Side-chain preferences of a minibinder against a DUF1905 protein

The target was a DUF1905 domain-containing protein from Actinomycetota, and the sequence used may represent just one domain of it. The site covered a set of strands, with neighbouring loops and helices, where several arginines lay among hydrophobic and small polar side chains.

Target sequence: MGVRYTTEVLGEGNHASLLIPDSVLADLGTNKRAPVKVTINGHTYRSTATGVAGECRVVFPQKERTAAGVSSGETVTVDLELDAGYREVEIPPELVSALDEHNLTEVFAKLSYSHRREYARAVSEANAPETKERRVLKAIEKISNLA

Starting binder, 64 residues with two helices: MRKLSKAEWKFLIILQEMADDAWELMEEMERAGGRRGRRKRAEYERIFLFFDDLIDEFREAVNQ

Backbone model:
């Protein structure tokens, strides 16, 4: 279920972004690096909500601004929702089970695509069962330190 | 808690747009298929990963 809010399109030259207020992030139950669908004036596009230094934004590229019929500086109503299917990483069963056992499934889901892919590949590329188990435990240790 | 400057946000926005563009190219190559499509998909995935990692590095650098 998405969240609807209003904000100004923030322009920087030929680039623009949309602020995502803390209240909206709280309502979505996410932070930092979440895949999202953005809908403005009936036009929907996908990107990643990215937080840094206490602020969170999502890019609003020129092609999407054109499709939505808006320009930088305009106030828009944004429908923002989490896009759980966007940029999914295939996760080895051993890692899935371990994440579930340690209650880290949601922490893992909030990592960037790059980080999620690296943990998954480290496990899947191990041929020996002992090596695979060791890599799963290492991933769990690292991910638990992020919680 | 310092806020990012307009220039720093512009830089981050550019990186994210490049990552998103690389991802779109991946999807186009996946749809095209074949040996060439599979090879190009892998190449664009590596480019996506480069920008995705760089975004995290930049976030860490400016958050000091």
């Amino acid at each position: 279920m998405g969240v609807r809010y209003t904000t100004e399109v923030l322009g920087e030259g030929n680039h623009a972004s949309l602020l995502i207020p803390d209240s909206v992030l709280a309502d979505l139950g996410t932070n930092k690096r979440a895949p999202v669908k953005v809908t403005i004036n009936g036009h929907t596009y996908r990107s990643t909500a990215t937080g840094v230094a206490g602020e969170c934004r999502v890019v609003f590229p020129q092609k999407e601004r054109t499709a939505a019929g808006v320009s930088s500086g305009e106030t828009v109503t944004v429908d923002l929702e989490l896009d759980a299917g966007y940029r999914e990483v295939e996760i080895p069963p051993e890692l899935v089970s371990a994440l579930d056992e340690h209650n880290l499934t949601e922490v893992f889901a909030k990592l960037s695509y790059s980080h999620r892919r690296e943990y998954a590949r480290a496990v899947s590329e191990a041929n020996a069962p002992e090596t695979k188990e060791r890599r799963v435990l290492k991933a769990i240790e690292k991910i638990s330190n992020l919680a | 808690m310092r806020k990012l400057s307009k220039a720093e946000w512009k830089f981050l926005i550019i990186l994210q747009e490049m990552a998103d563009d690389a991802w779109e190219l991946m999807e186009e190559m996946e749809r095209a298929g074949g040996r060439r499509g599979r090879r190009k998909r892998a190449e664009y995935e590596r480019i996506f990963l480069f920008f995705d990692d760089l975004i995290d590095e930049f976030r860490e650098a400016v958050n000091q």

All structures and effects on binding described here were computed, and none was measured. In each round, a script made substitutions in the best design so far, called the reference, and the variant was compared with it. Substitutions always refer to the binder, and target residues are labelled as such.

1. I13W/D20Q, both in helix 1, was predicted to be harmless but brought no gain, so the starting design remained the reference. Tryptophan kept the isoleucine's contacts with target H15, S17 and V59, and added target R57 and a hydrogen bond to target E12. Glutamine traded a salt bridge to target R87 and a hydrogen bond to target S47 for hydrogen bonds to target Y86 and R87. Gains and losses may have cancelled.

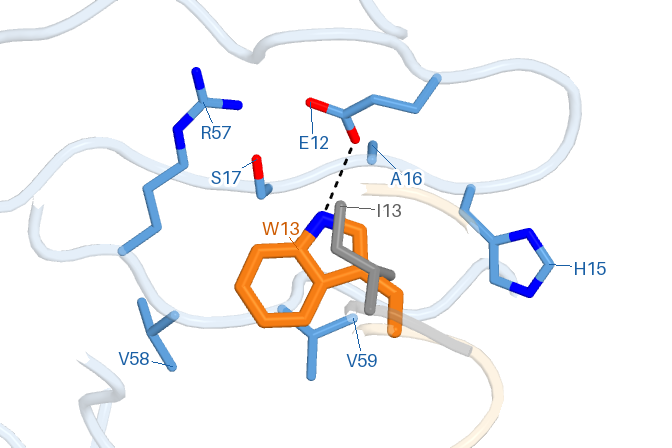
I13W near target E12, H15, S17, R57 and V59, with the old side chain gray, the new one orange and target residues blue. The close-ups each come from a single predicted structure, whose polar contacts are dashed; only those that persist from model to model count as bonds in the text.

2. D53H, in helix 2, left predicted affinity about unchanged and was not kept. Aspartate had hydrogen-bonded to target S114, which histidine only grazed, suggesting that this bond contributed little.

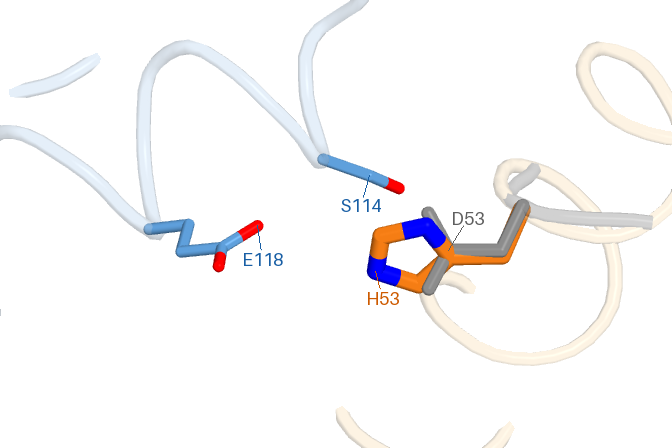
D53H beside target S114 and E118.

3. D52L was expected to reduce affinity sharply and was discarded. This helix 2 aspartate had formed a salt bridge with target R33 and a hydrogen bond to the backbone of target S114. Leucine can make neither, which may explain why the variant could not be placed reliably on the target.

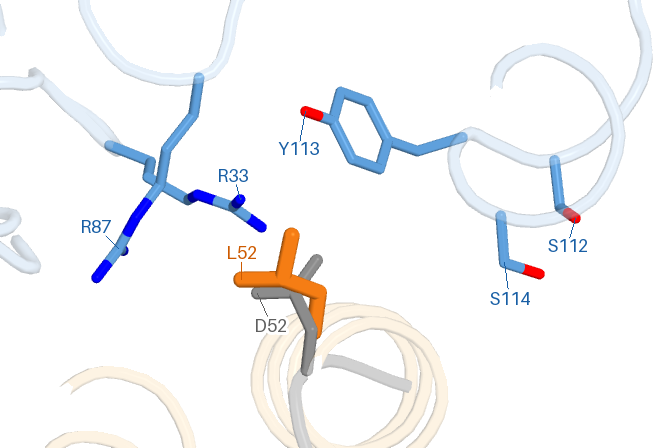
D52L with target R33, R87, Y113 and S114.

4. D52E was a better predicted binder and became the reference. Glutamate kept the salt bridge to target R33 and lay against target Y113 instead of bonding to target S114. Nearby, binder E45 gained a salt bridge to target R121 and lost its hydrogen bond to target Y113. Together with the leucine result, this suggested that the charge mattered and that a longer side chain delivered it more comfortably.

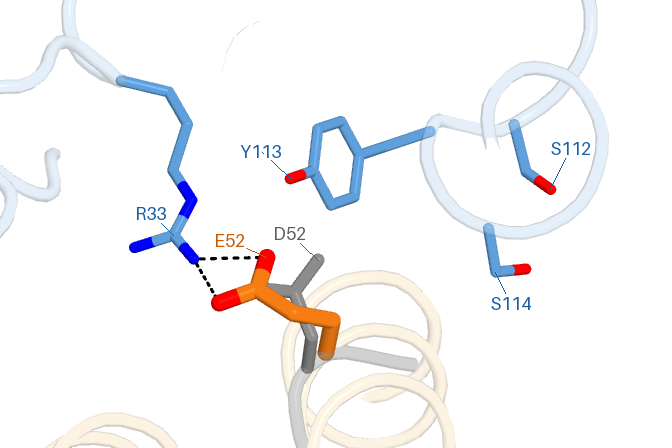
D52E with target R33, S112, Y113 and S114.

5. K6H/W9N came out far behind in the prediction and was dropped. Early in helix 1, binder K6 had only brushed target E12, whereas binder W9 had rested against target V52, E55 and R57 and hydrogen-bonded to that glutamate. The variant had no dependable binding geometry. Losing the broad indole surface seemed the likelier cause, although neither substitution was tested alone.

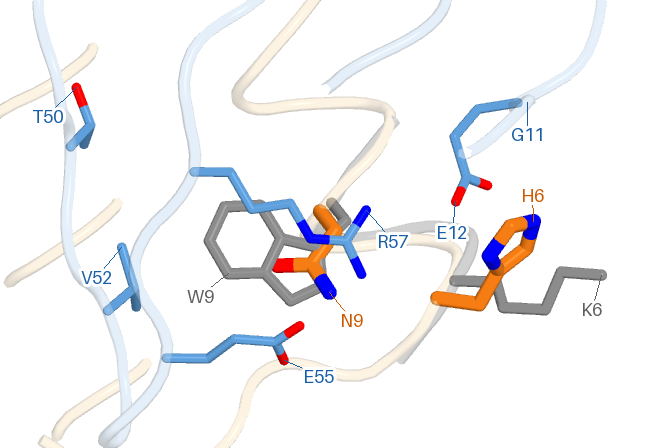
K6H/W9N laid onto the earlier design's pose, near target E12, V52, E55 and R57.

6. K10T/I14Y made little predicted difference, and the reference stood. In helix 1, threonine touched target H15 where lysine had touched target E12, and tyrosine met target H15 as isoleucine had. Both positions appeared tolerant of a change in size.

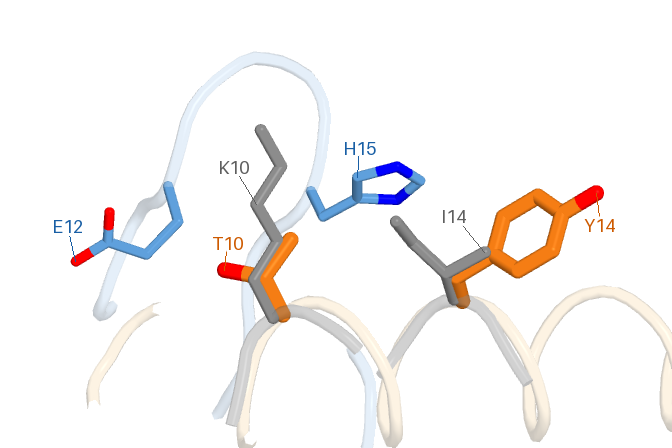
K10T/I14Y beside target E12 and H15.

7. W23H was predicted to be harmful and was not adopted. This helix 1 tryptophan had lain against target R87 and R117, while histidine contacted target Y86 instead. Large aromatic faces pair well with arginine side chains, and the smaller, more polar ring was probably a weaker partner.

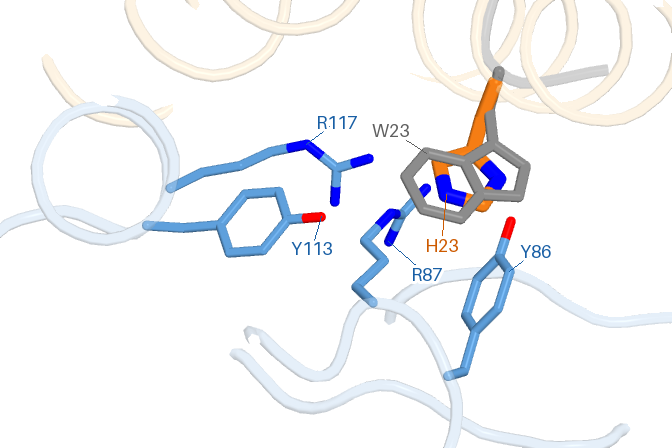
W23H among target Y86, R87, Y113 and R117.

8. E45W gave a poorer predicted binder and was set aside. The helix 2 glutamate had formed salt bridges with target R117 and R121. Tryptophan still touched target R117, but its bulk apparently could not make up for the lost charge pairing.

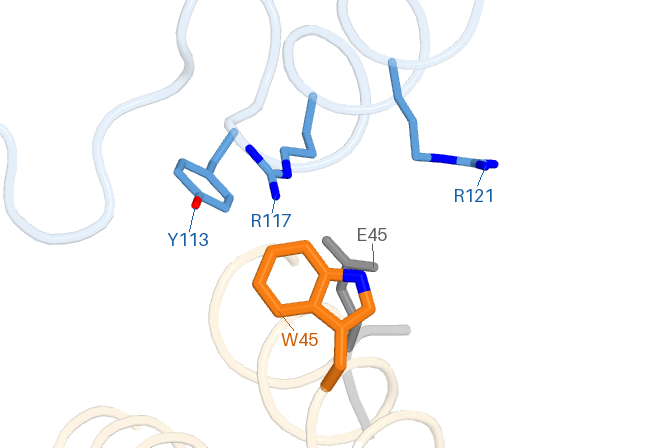
E45W with target Y113, R117 and R121.

9. L12Y/E24D, both in helix 1, was expected to reduce affinity greatly and was rejected. Tyrosine kept the leucine's contact with target V52 and added a hydrogen bond to target T50. The shorter aspartate, however, scarcely reached target K63, with which glutamate had formed a salt bridge. Either that loss or the extra bulk at position 12 could have been responsible.

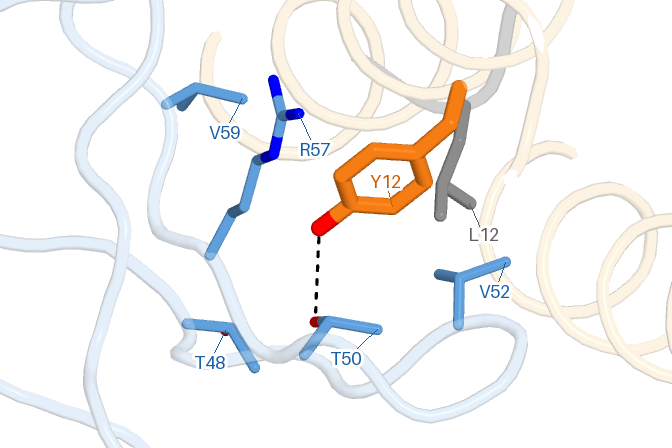
L12Y near target T48, T50, V52, R57 and V59.

10. W9Y/I13S was predicted to be very harmful, leaving the reference in place. Between them, the original residues had covered target V52, E55, R57, H15, S17 and V59. No trustworthy placement emerged for the variant, plausibly because shrinking both side chains removed too much nonpolar surface from the face that met the strands.

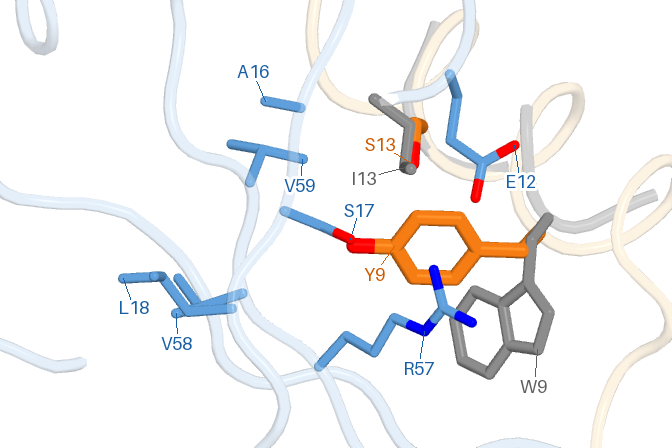
W9Y/I13S laid onto the earlier design's pose, near target E12, S17, R57 and V59.

11. L49D came out level in the prediction and was not carried forward. The helix 2 leucine had sat against target Y113, S114, R117 and E118. Aspartate instead hydrogen-bonded to target S112 and S114 and to the adjacent backbone, while binder E45 lost its salt bridge to target R121. The new bonds may only have offset those losses and the cost of stripping water from a charge.

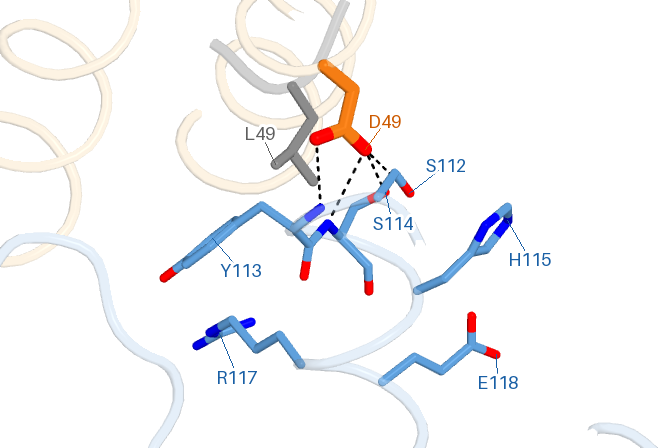
L49D with target S112, Y113, S114, R117 and E118.

12. K6R/R59I was expected to enhance affinity, and both substitutions joined D52E in the reference. Arginine at position 6 turned a marginal contact with target E12 into a salt bridge. Late in helix 2, binder R59 had held its positive charge close to target R33. Isoleucine removed that likely repulsion and fitted against target N31, R33 and V52, at the price of a hydrogen bond to the backbone of target G51. Target R33 also gained a contact with binder I55 and a salt bridge with binder D56. Either substitution, or both, could have supplied the benefit.

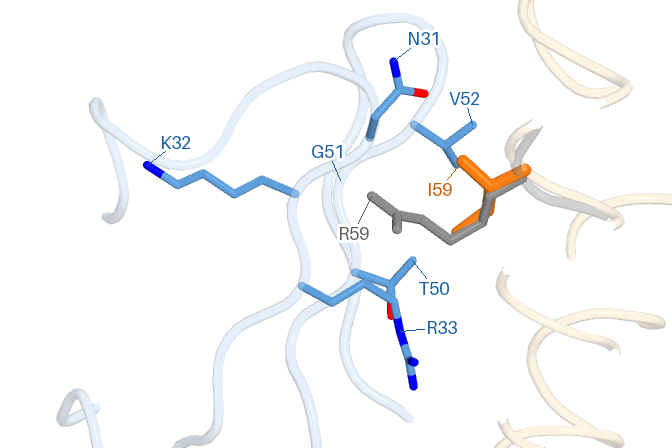
R59I near target N31, R33, T50, G51 and V52.

13. K10L/W23Y was predicted to be harmless, without displacing the reference. Leucine kept the lysine's contact with target E12 and added target H15. Tyrosine stayed against target Y86 and R87, though it lost the hydrogen bond to the former and the contact with target R117. It seemed a better stand-in for tryptophan than histidine had been, unless the leucine masked a loss.

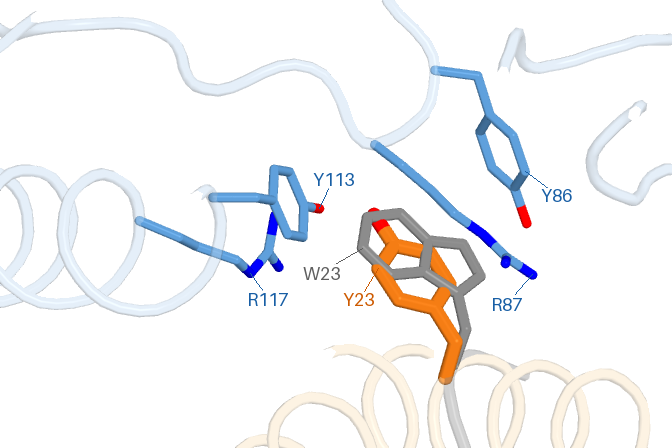
W23Y among target Y86, R87, Y113 and R117.

14. I59Q was a much poorer predicted binder and was discarded. Glutamine hydrogen-bonded to the backbone of target G51, as the original arginine had, but gave up the isoleucine's contacts with target N31, R33 and V52. Since glutamine is neutral, avoiding a positive charge was apparently not enough here, and the hydrophobic fit probably mattered too.

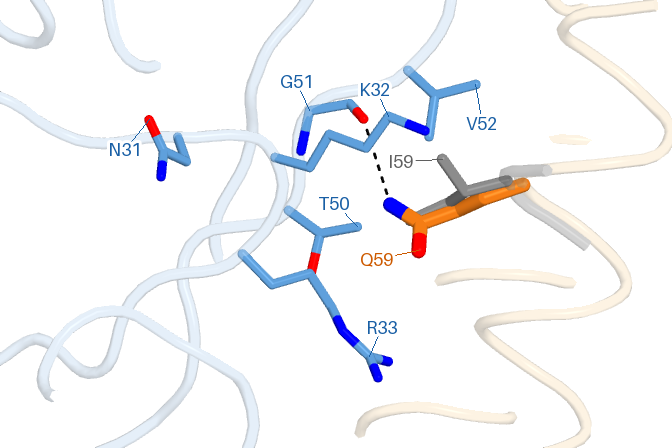
I59Q near target N31, R33, T50, G51 and V52.

15. W9Y/I13L fell far behind in the prediction and was not kept. Tyrosine still met target E55 and R57, hydrogen-bonding to the former, but no longer reached target V52. Leucine retained the isoleucine's partners and added target A16. Every variant lacking W9 had now fared badly, which pointed toward the tryptophan, although each had carried a second substitution.

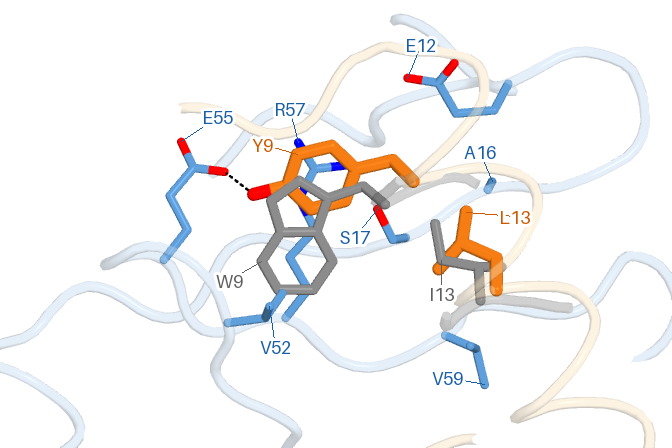
W9Y/I13L with target A16, S17, V52, E55, R57 and V59.

16. I14Q/I55D was predicted to be strongly harmful and was dropped. Glutamine stayed against target H15 and added a hydrogen bond to it, while aspartate in helix 2 replaced a nonpolar contact with target R33 by a salt bridge. These local contacts did not explain the outcome. Lost hydrophobic surface, or crowding of negative charge near binder E52 and D56, may have contributed.

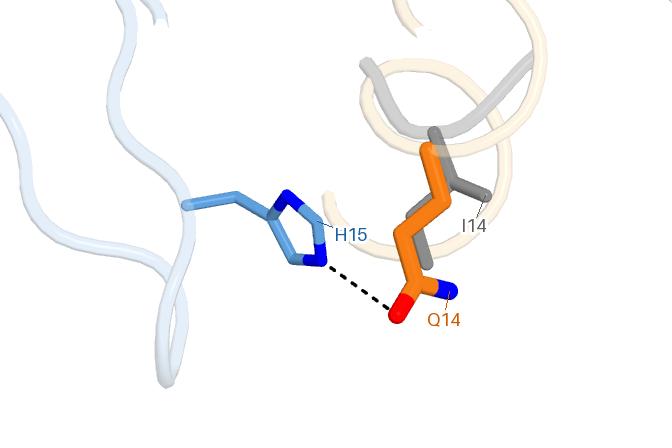
I14Q beside target H15.

17. E17R/D21T, in helix 1, was expected to reduce affinity, so the reference held. Arginine remained against target V59 and P61 but lacked the glutamate's hydrogen bond to target H15, and threonine lost a faint contact with target K63. The salt bridge from binder R6 to target E12 also disappeared. Making the binder more positive probably suited this basic site poorly.

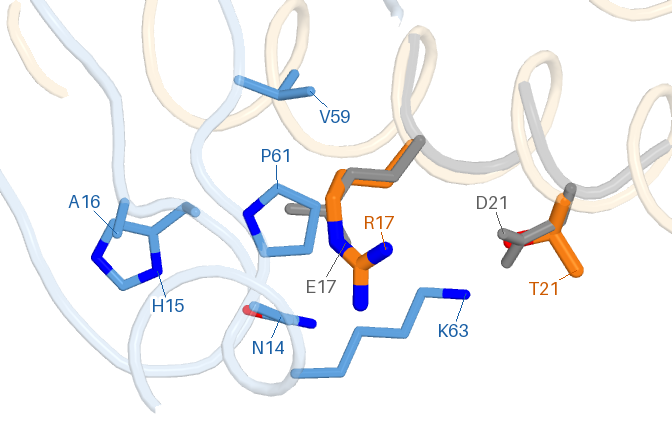
E17R/D21T near target H15, V59, P61 and K63.

18. L49A was neutral in the prediction and was not retained. Alanine touched only target Y113, where leucine had also reached target S114, R117 and E118. As with L49D, the leucine's wide contact appeared dispensable.

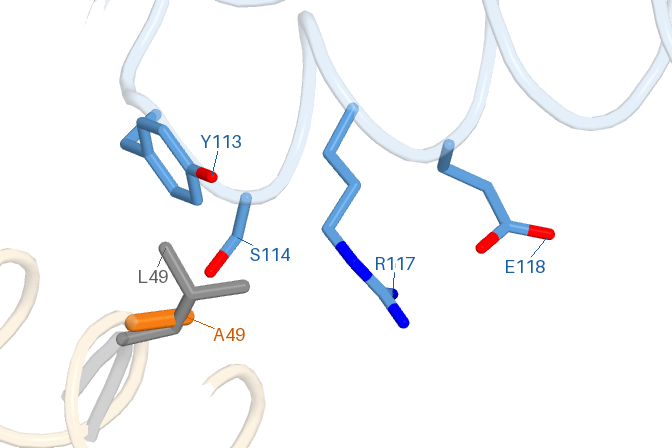
L49A with target Y113, S114, R117 and E118.

The best design overall was the reference from round 12, carrying K6R/D52E/R59I. It was a far better predicted binder than the start, and its interface was modelled with confidence.

Final sequence: MRKLSRAEWKFLIILQEMADDAWELMEEMERAGGRRGRRKRAEYERIFLFFEDLIDEFIEAVNQ

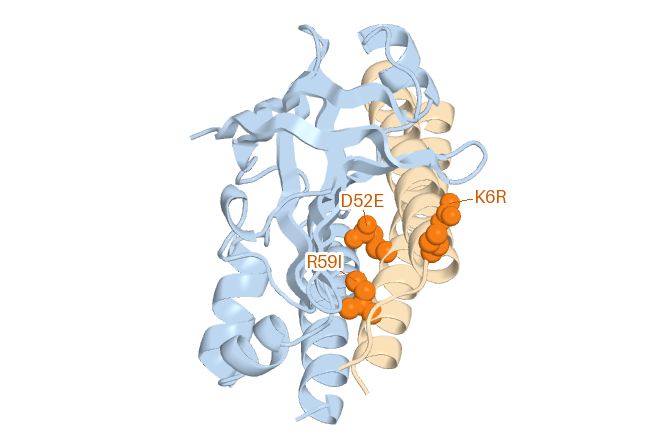
The whole final complex, with the target pale blue, the binder pale orange and side chains that differ from the start as orange spheres.

On helix 1, the predictions favored tryptophan at position 9 and a sizeable hydrophobic residue at 13 over the target's strands, with a large aromatic at 23 beside target Y86 and R87. Arginine at 6, leucine at 12 and glutamates at 17 and 24 also belonged to the favored pattern, though the evidence for these, as for 9 and 13, came from paired substitutions. On helix 2, they favored glutamate at 45 facing target R117 and R121, and a mixed setting for target R33: glutamate at 52, isoleucine at 59 and probably a hydrophobic residue at 55. Binder positions 10, 49 and 53 looked tolerant. The changes to avoid were removing the acids at 45 or 52, putting a polar residue at 59 or histidine at 23, and probably shrinking W9 or adding positive charge near the target's basic residues.